User: The target is an L,D-TPase catalytic domain-containing protein from Bacillota.

Target sequence: MTLWIDVAVNKKQLTLYDASVVIKRYPIAVGKDLTPTPTGNYMIVNKEENPGGPYGDMWLGLSKPHYGIHGTSDPSSIGKEASLGCIRMQNKDVVELSSYVPLGTNVYIHK

Starting nanobody, numbered sequentially: QVQLQESGGGLVQPGGSLRLSCAASGTTISTYANGWYRQAPGKERELVASITVLNYTSYAESVEGRFTISRDNVKNTLYLQMNSLKPEDTAMYYCRDLFSSSWGQGTQVTVSS

Predicted starting complex, target first:
């Protein structure tokens, strides 16, 4: 499997790669200063469609417990340091992303 | 055993059309997202088009509006319709599921007057 996800926290950008080839780039929201999005190497371990509440239309759980890539009920937060550590995406974007990536897809989070 | 086999390449004049096929065996073509890649001599492979398990499609900027990716689940086959072909589209074309790390032999497309 050569699919992987790059999360650039300072750029507020998520990039889906196939090896070195860019497939898609997405704007994201990331954690606030006191609740930062955790850097490191993770993988997608579960998916939940329409999780409800602030998570919007899709939840992609990371191998770090309690963290995920998910949709939003507040589209205006995208591009900002607005979350408690999770990665927020527009609902259409996270649904599209979820349709590319299987469970076990690597997620590299860096500044 | 799982195999994806490309066909439909050939020699075509600029402005012409070709339809590439990718027949799958030993798997269902829609299990993972699929893609068409190409590699011209002396260049790196590039993603030309992709289609997800939910039928979202994406295209390289250089081919958008001219190429169309599609699947036929009855025939278990992935397609690339290539219209308005240009000499810069000359390359070896490959299909694969985006989960796999292996490559087939490909099918040659040559656009020349």
């Amino acid at each position: 499997m050569t699919l992987w996800i790059d999360v650039a926290v300072n750029k507020k950008q998520l990039t889906l790669y196939d090896a070195s080839v860019v497939i898609k780039r997405y704007p994201i929201a990331v954690g606030k200063d006191l609740t930062p999005t955790p850097t490191g190497n993770y993988m997608i371990v579960n998916k939940e469609e329409n999780p409800g509440g602030p998570y919007g239309d899709m939840w992609l759980g990371l191998s770090k417990p309690h963290y995920g890539i998910h949709g939003t009920s507040d589209p205006s937060s995208i591009g900002k340091e607005a979350s408690l550590g999770c990665i927020r995406m527009q609902n259409k974007d996270v649904v599209e992303l979820s349709s590319y990536v299987p469970l076990g897809t690597n997620v590299y989070i860096h500044k | 055993q799982v195999q994806l086999q490309e066909s439909g390449g050939g020699l075509v004049q600029p402005g012409g059309s070709l339809r590439l096929s990718c027949a799958a065996s030993g798997t269902t073509i829609s299990t993972y997202a699929n893609g068409w890649y190409r590699q011209a001599p002396g260049k790196e492979r590039e993603l030309v088009a992709s289609i997800t398990v939910l039928n979202y499609t994406s295209y390289a900027e250089s081919v958008e509006g001219r190429f169309t990716i599609s699947r036929d689940n009855v025939k278990n086959t992935l397609y690339l319709q290539m219209n308005s072909l240009k000499p810069e589209d000359t390359a070896m074309y490959y299909c694969r599921d985006l989960f796999s790390s292996s490559w087939g032999q490909g099918t040659q497309v040559t656009v020349s007057s």

All structures and binding effects here are predicted, not measured.

What happens with leucine in place of the nanobody's Ala33 and tryptophan in place of Thr52?

Model: Predicted affinity falls sharply. Ala33 in CDR1 and Thr52 in CDR2 both touch target Tyr100, and Thr52 hydrogen-bonds to target Ser99. The candidate has no reliable binding geometry, perhaps because larger side chains crowd this helix.

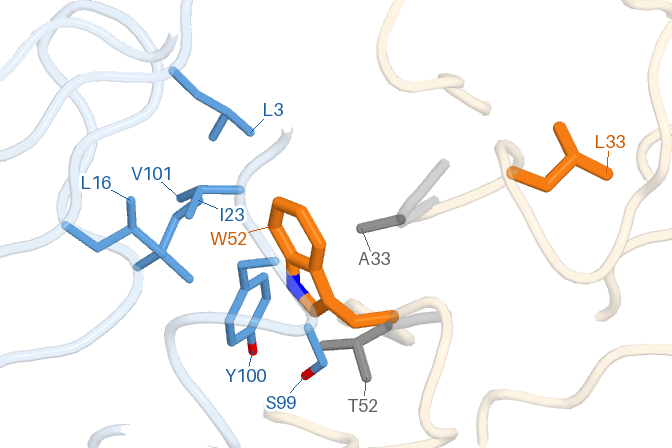
Trp52 and Leu33 overlaid on the earlier pose near Ser99 and Tyr100, with old side chains gray, new ones orange and target residues blue. Dashes in these pictures mark polar contacts in a single prediction; the discussion ignores those that don't recur across predictions.

User: And arginine in place of both Thr52 and Leu98?

Model: This ranks far worse and cannot be placed reliably. Leu98 in CDR3 lies against target Leu3 and Tyr100, a hydrophobic surface probably unsuited to charge, though either arginine could be responsible.

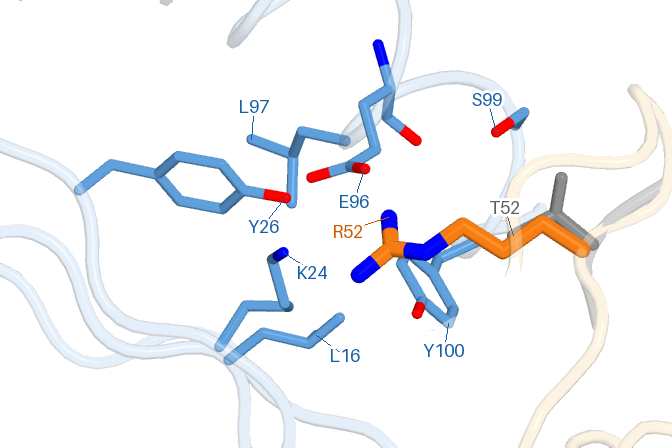
Arg52 overlaid on the earlier pose near target Glu96, Ser99 and Tyr100.

User: Leucine in place of Ile29, with serine in place of Tyr56?

Model: The ranking hardly moves, so the starting design remains the incumbent. Position 29 in CDR1 makes no lasting contact either way. Tyr56 in CDR2 covers target Val95 and Glu96, while serine only grazes Glu96, suggesting the ring is dispensable here.

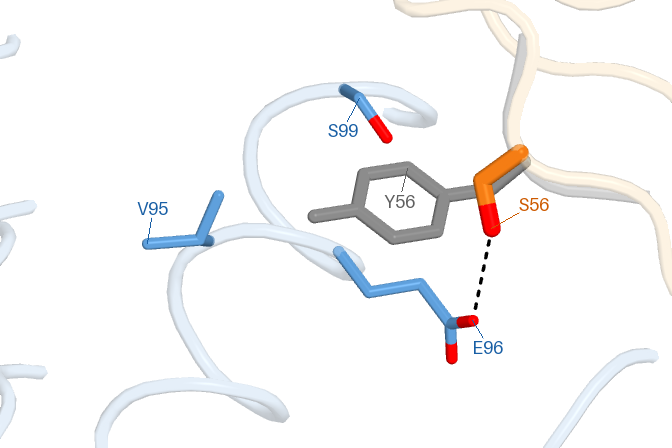
Serine replacing Tyr56 beside target Val95 and Glu96.

User: Leucine in place of both Ser50 and Phe99?

Model: The candidate ranks far worse, with its placement uncertain. Ser50 in CDR2 hydrogen-bonds to target Tyr100, and Phe99 in CDR3 touches target Met1 and Pro102. Leucine cannot make the serine's bond and needs more room, but neither mutation is isolated.

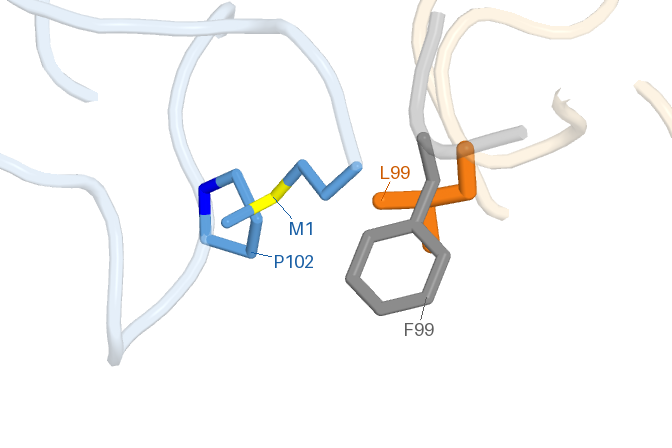
Leucine replacing Phe99 beside target Met1 and Pro102.

User: Phenylalanine in place of Tyr56, and valine in place of Phe99?

Model: Predicted affinity rises, making this the incumbent. Phe56 still covers target Val95 and Glu96, and Val99 still meets Met1 and Pro102. Both keep a nonpolar surface, but unchanged partners leave the gain unexplained.

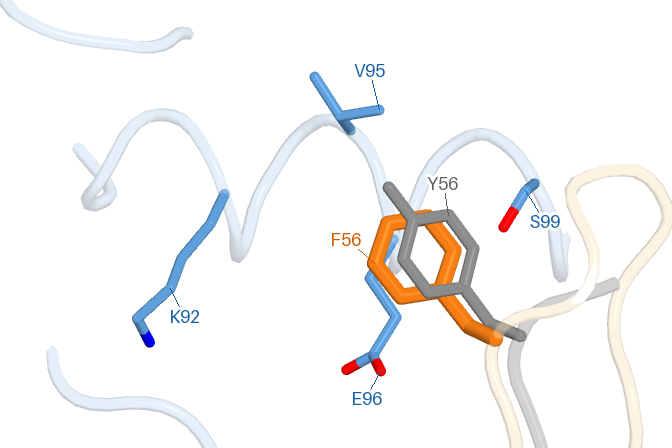
Phenylalanine replacing Tyr56 beside target Val95 and Glu96.

User: Serine in place of Thr52?

Model: It ranks far worse. Serine lacks only a methyl group, and keeps the hydrogen bond to target Ser99 and the contact with Tyr100. The contacts don't account for the drop.

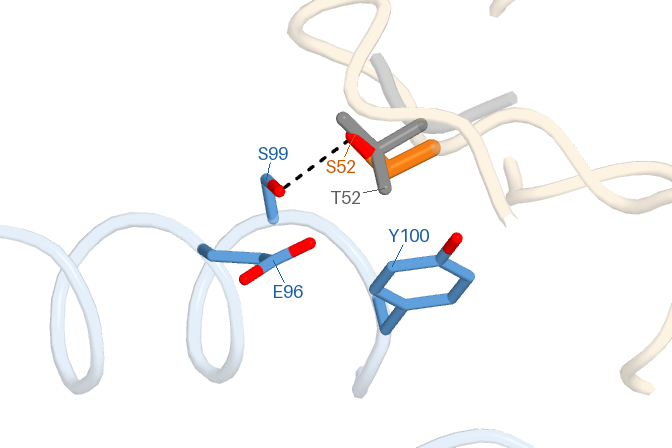
Serine replacing Thr52 near target Ser99 and Tyr100.

User: What about serine in place of both Thr52 and Val53, plus arginine in place of Leu54?

Model: Together they rank better and become the incumbent. Ser52 retains its contacts. Val53 and Leu54 simply rest against target Ser99, whereas Ser53 hydrogen-bonds to its backbone and Arg54 adds a salt bridge to target Glu49. Elsewhere, the nanobody's Ser101 gains hydrogen bonds to target Thr2 and framework Tyr37 reaches Val21, while Val99 loses Met1. Since Ser52 alone ranks far worse, its new polar neighbors probably supply the benefit.

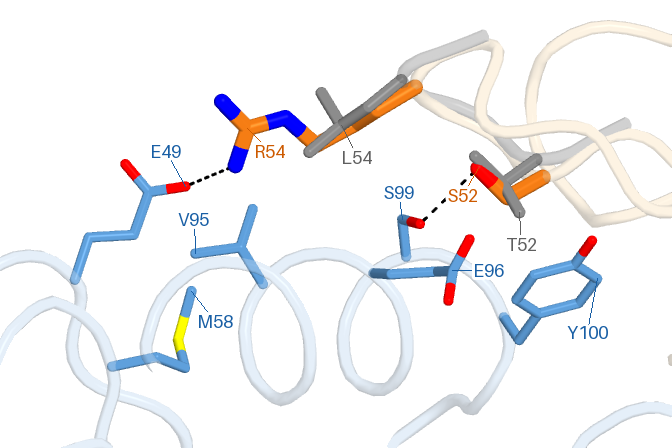
Ser52 and Arg54 with target Glu49, Ser99 and Tyr100.

User: Valine in place of Ser53, threonine in place of Ser58 and tyrosine in place of Val99?

Model: A large fall in predicted affinity follows. Val53 keeps the backbone-to-backbone bond with target Ser99 but loses the hydroxyl's bond. Thr58 in CDR2 settles against target Lys24. Tyr99 reaches beyond Pro102 to Leu3 and Tyr100, while the nanobody's Ser101 loses its bonds to Thr2. The lost hydrogen bonds may outweigh the added contact.

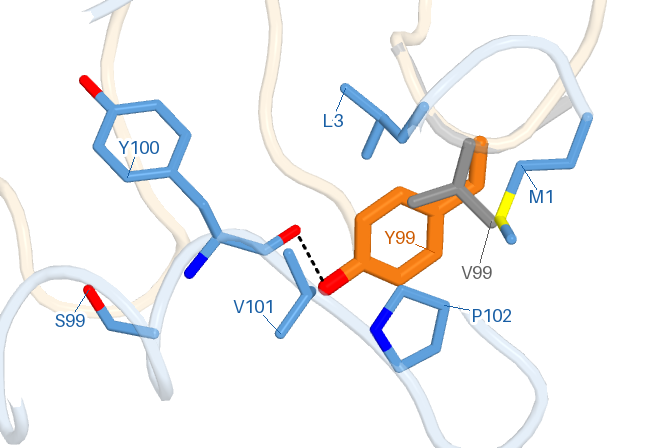
Tyrosine replacing Val99 near target Leu3, Tyr100 and Pro102.

User: Valine in place of Ser50, and glycine in place of Arg54?

Model: Predicted affinity is about level, and the incumbent stays. Val50 touches target Tyr100 without a hydrogen bond, and Gly54 gives up the Glu49 salt bridge, only brushing Ser99. Either neither interaction is essential or the mutations offset each other.

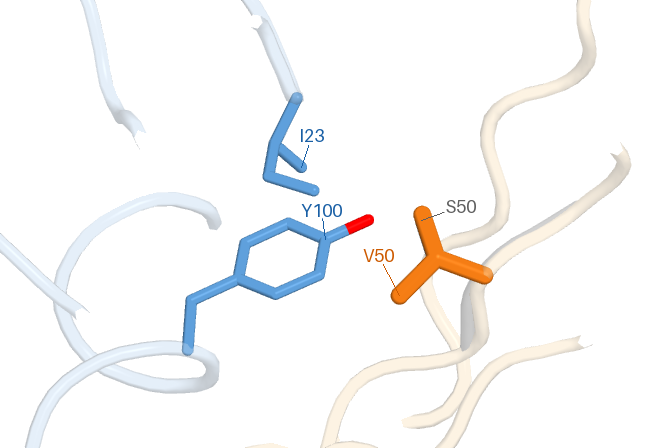
Valine replacing Ser50 near target Ile23 and Tyr100.

User: Tyrosine in place of Val99, by itself?

Model: That ranks far worse. Tyrosine keeps valine's contact with target Pro102 and adds a hydrogen bond to the backbone of Tyr100, so the contacts don't explain the loss. This mutation could alone account for the earlier triple's fall.

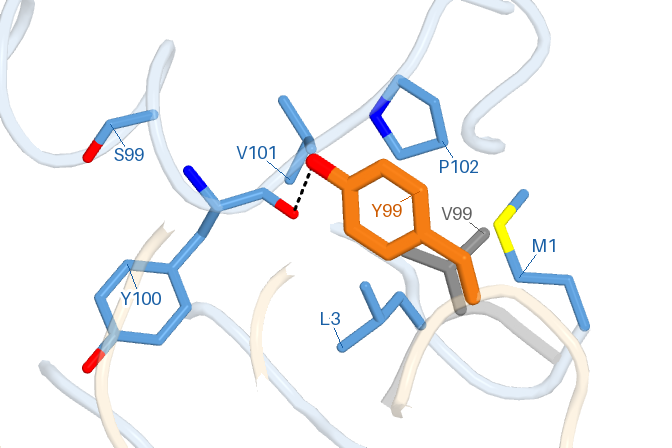
Tyrosine replacing Val99 beside target Tyr100 and Pro102.

User: And threonine in place of Ser58, by itself?

Model: This ranks better and takes over as incumbent. Ser58 only skims target Ile23, Lys24 and Tyr100, whereas threonine sits against Lys24. Its extra methyl plausibly improves the fit along the lysine's hydrocarbon stem.

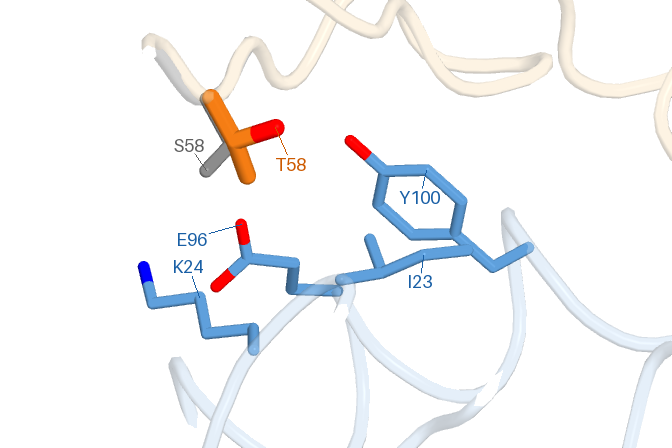
Threonine replacing Ser58 near target Ile23, Lys24 and Tyr100.

User: Aspartate in place of Ser53, with tryptophan in place of Phe56?

Model: Predicted affinity falls steeply. Asp53 keeps the backbone-to-backbone bond with target Ser99, but cannot donate a hydrogen bond as the hydroxyl does. Trp56 still covers Val95 and Glu96, yet loses Phe56's backbone bond to Tyr100. Although Val99 regains Met1, Ser101 releases target Thr2. Any of these losses may contribute.

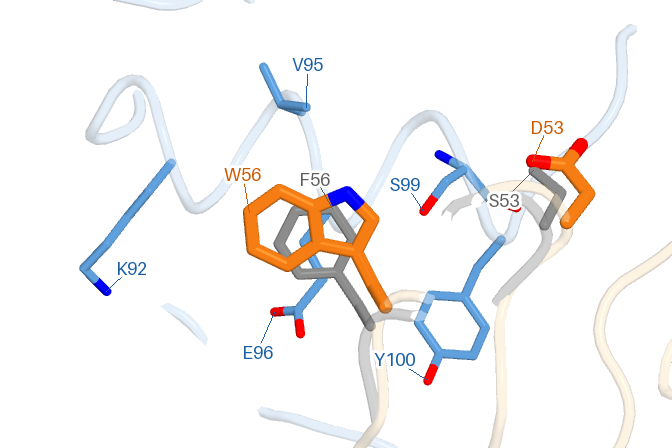
Trp56 and Asp53 near target Val95, Glu96, Ser99 and Tyr100.

User: Glycine in place of both Ser50 and Ser101, and asparagine in place of Ser53?

Model: The combination ranks far worse. All three serines' side-chain hydrogen bonds go: Gly50 scarcely reaches target Tyr100, Asn53 keeps only the backbone-to-backbone bond with Ser99, and Gly101 in CDR3 leaves Thr2. Thr58 also loses Lys24. The cost is plausibly shared.

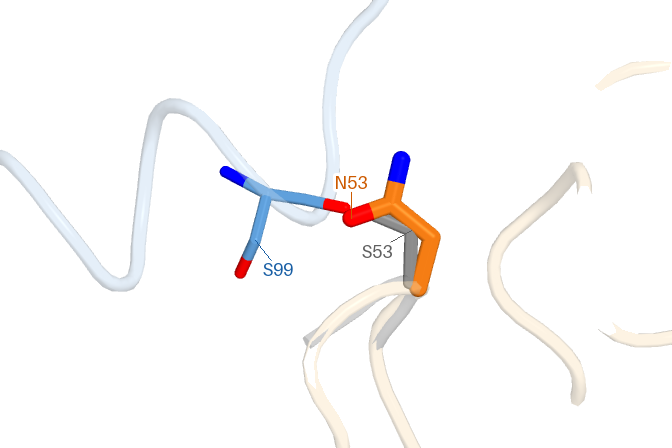
Asparagine replacing Ser53 beside target Ser99.

User: Serine in place of Phe56, and aspartate in place of Ser101?

Model: Predicted affinity falls far, and no dependable pose emerges. The mutations remove the ring over target Val95 and Glu96 and the hydroxyl bonded to Thr2. Ser56 is tolerated in an earlier candidate, which casts suspicion on Asp101, though the surrounding residues now differ.

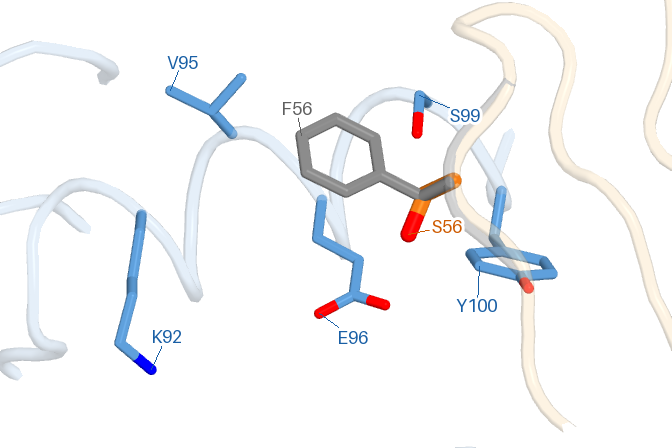
Ser56 overlaid on the earlier pose near target Val95, Glu96 and Tyr100.

User: Tyrosine in place of Arg54, lysine in place of Arg96 and arginine in place of Val99?

Model: This too ranks far worse, without a trustworthy pose. In the incumbent, Arg54 pairs with target Glu49, Val99 touches Pro102, and Arg96 in CDR3 bonds to both Asp18 and Thr2. Lysine may not span those two partners, and arginine may suit proline's nonpolar ring poorly, but the effects cannot be separated.

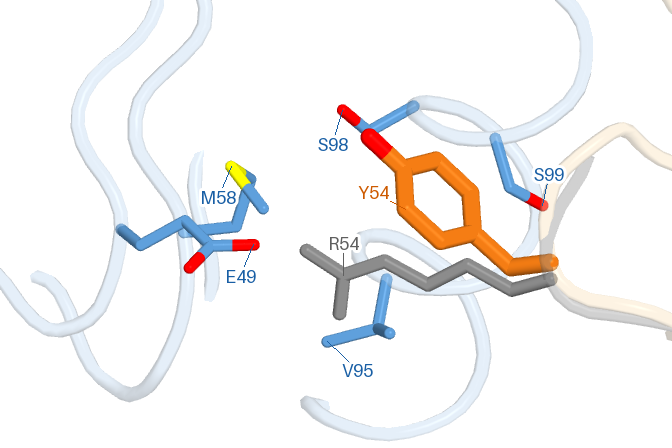
Tyr54 overlaid on the earlier pose near target Glu49, Val95 and Ser99.

User: Lysine in place of Thr31, and serine in place of Tyr32?

Model: Predicted affinity rises, and both mutations join the incumbent. Neither CDR1 position holds a steady contact with the target before or after, so any effect is presumably indirect, perhaps through loop shape.

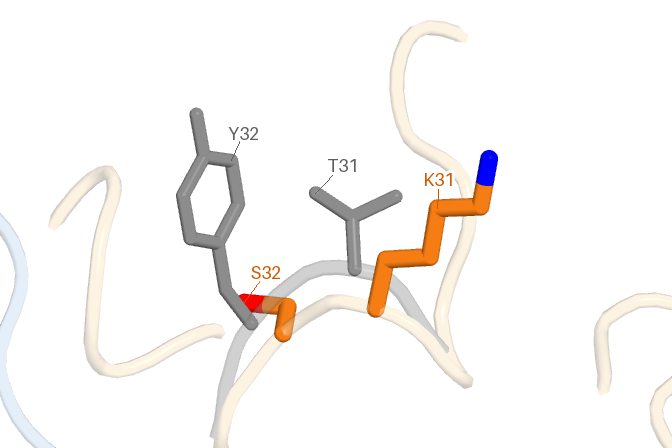
Lys31 and Ser32, with no target residue close enough to draw.

User: Proline in place of Ser52, glutamine in place of Arg54 and phenylalanine in place of Ser101?

Model: The candidate ranks far worse. Pro52 touches target Ser99 and Tyr100 but loses the hydrogen bond, Gln54 leaves Glu49 and the helix, and Phe101 trades bonds to Thr2 for contact with Met1 and Thr2. Thr58 gains a bond to Tyr100, but Ala33 loses that residue and Ser53 and Phe56 lose backbone bonds, suggesting CDR2 shifts.

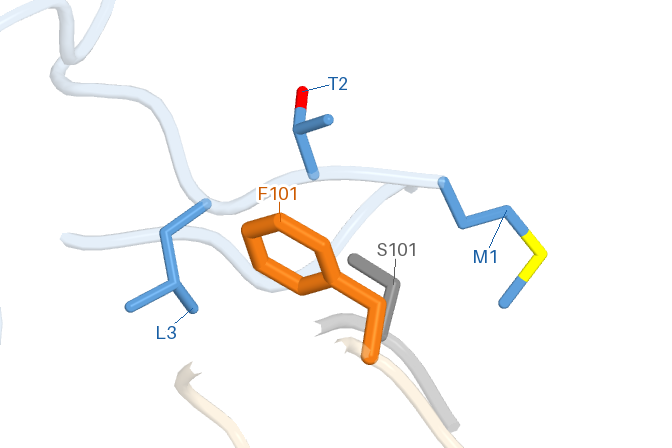
Phenylalanine replacing Ser101 near target Met1 and Thr2.

User: Alanine in place of Thr58?

Model: Predicted affinity falls. Alanine still touches target Lys24, so the partner is unchanged. With serine also ranking below threonine, the branched side chain probably fits this spot best.

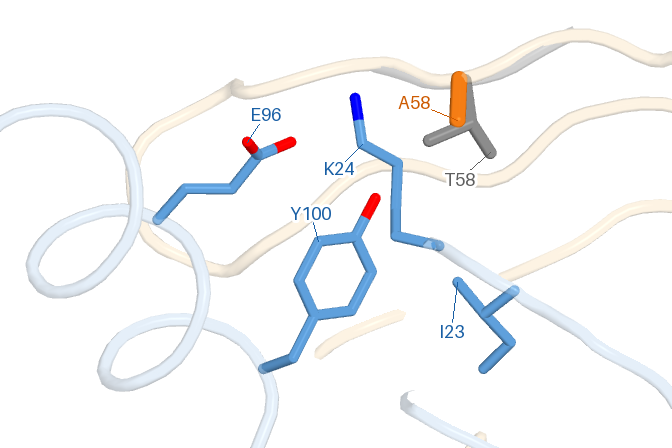
Alanine replacing Thr58 near target Lys24.

User: Which design is best overall, and what does this target want?

Model: The best carries Lys31, Ser32, Ser52, Ser53, Arg54, Phe56, Thr58 and Val99. It ranks far better than the start, with a confidently predicted interface.

Final sequence: QVQLQESGGGLVQPGGSLRLSCAASGTTISKSANGWYRQAPGKERELVASISSRNFTTYAESVEGRFTISRDNVKNTLYLQMNSLKPEDTAMYYCRDLVSSSWGQGTQVTVSS

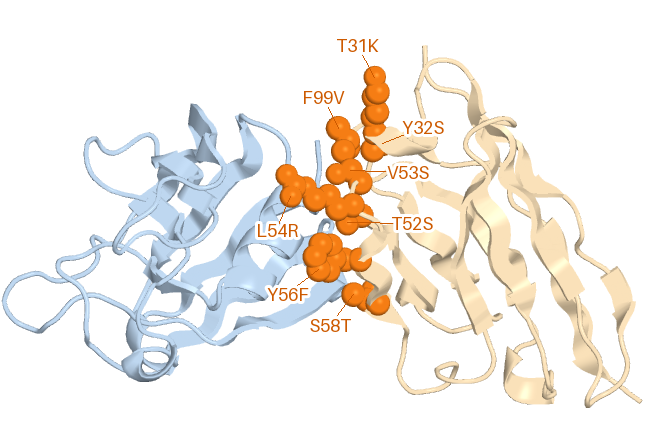
The final complex, with the target pale blue, the nanobody pale orange and side chains that differ from the start as orange spheres.

The predictions favor compact residues against the target helix bearing Ser99 and Tyr100: Ala33 and hydroxyl groups at 50, 52 and 53, with Ser52 favored only alongside Ser53 and Arg54. Phe56 covers Val95 and Glu96, and Arg54 reaches Glu49, although neither appears indispensable. Thr58 suits target Lys24.

In CDR3, they favor hydrophobic Leu98 against target Leu3 and Tyr100, Val99 against Pro102, and Ser101 bonded to Thr2. Arg96 and framework Tyr37 hold target Asp18 and Leu47 meets Ile23, though none is varied alone.

They disfavor tyrosine at 99, serine or alanine at 58, and Ser52 by itself. With less certainty, since the mutations come in groups, they also argue against bulky residues at 33 and 52, charge at 98, and replacing Ser53 or Ser101.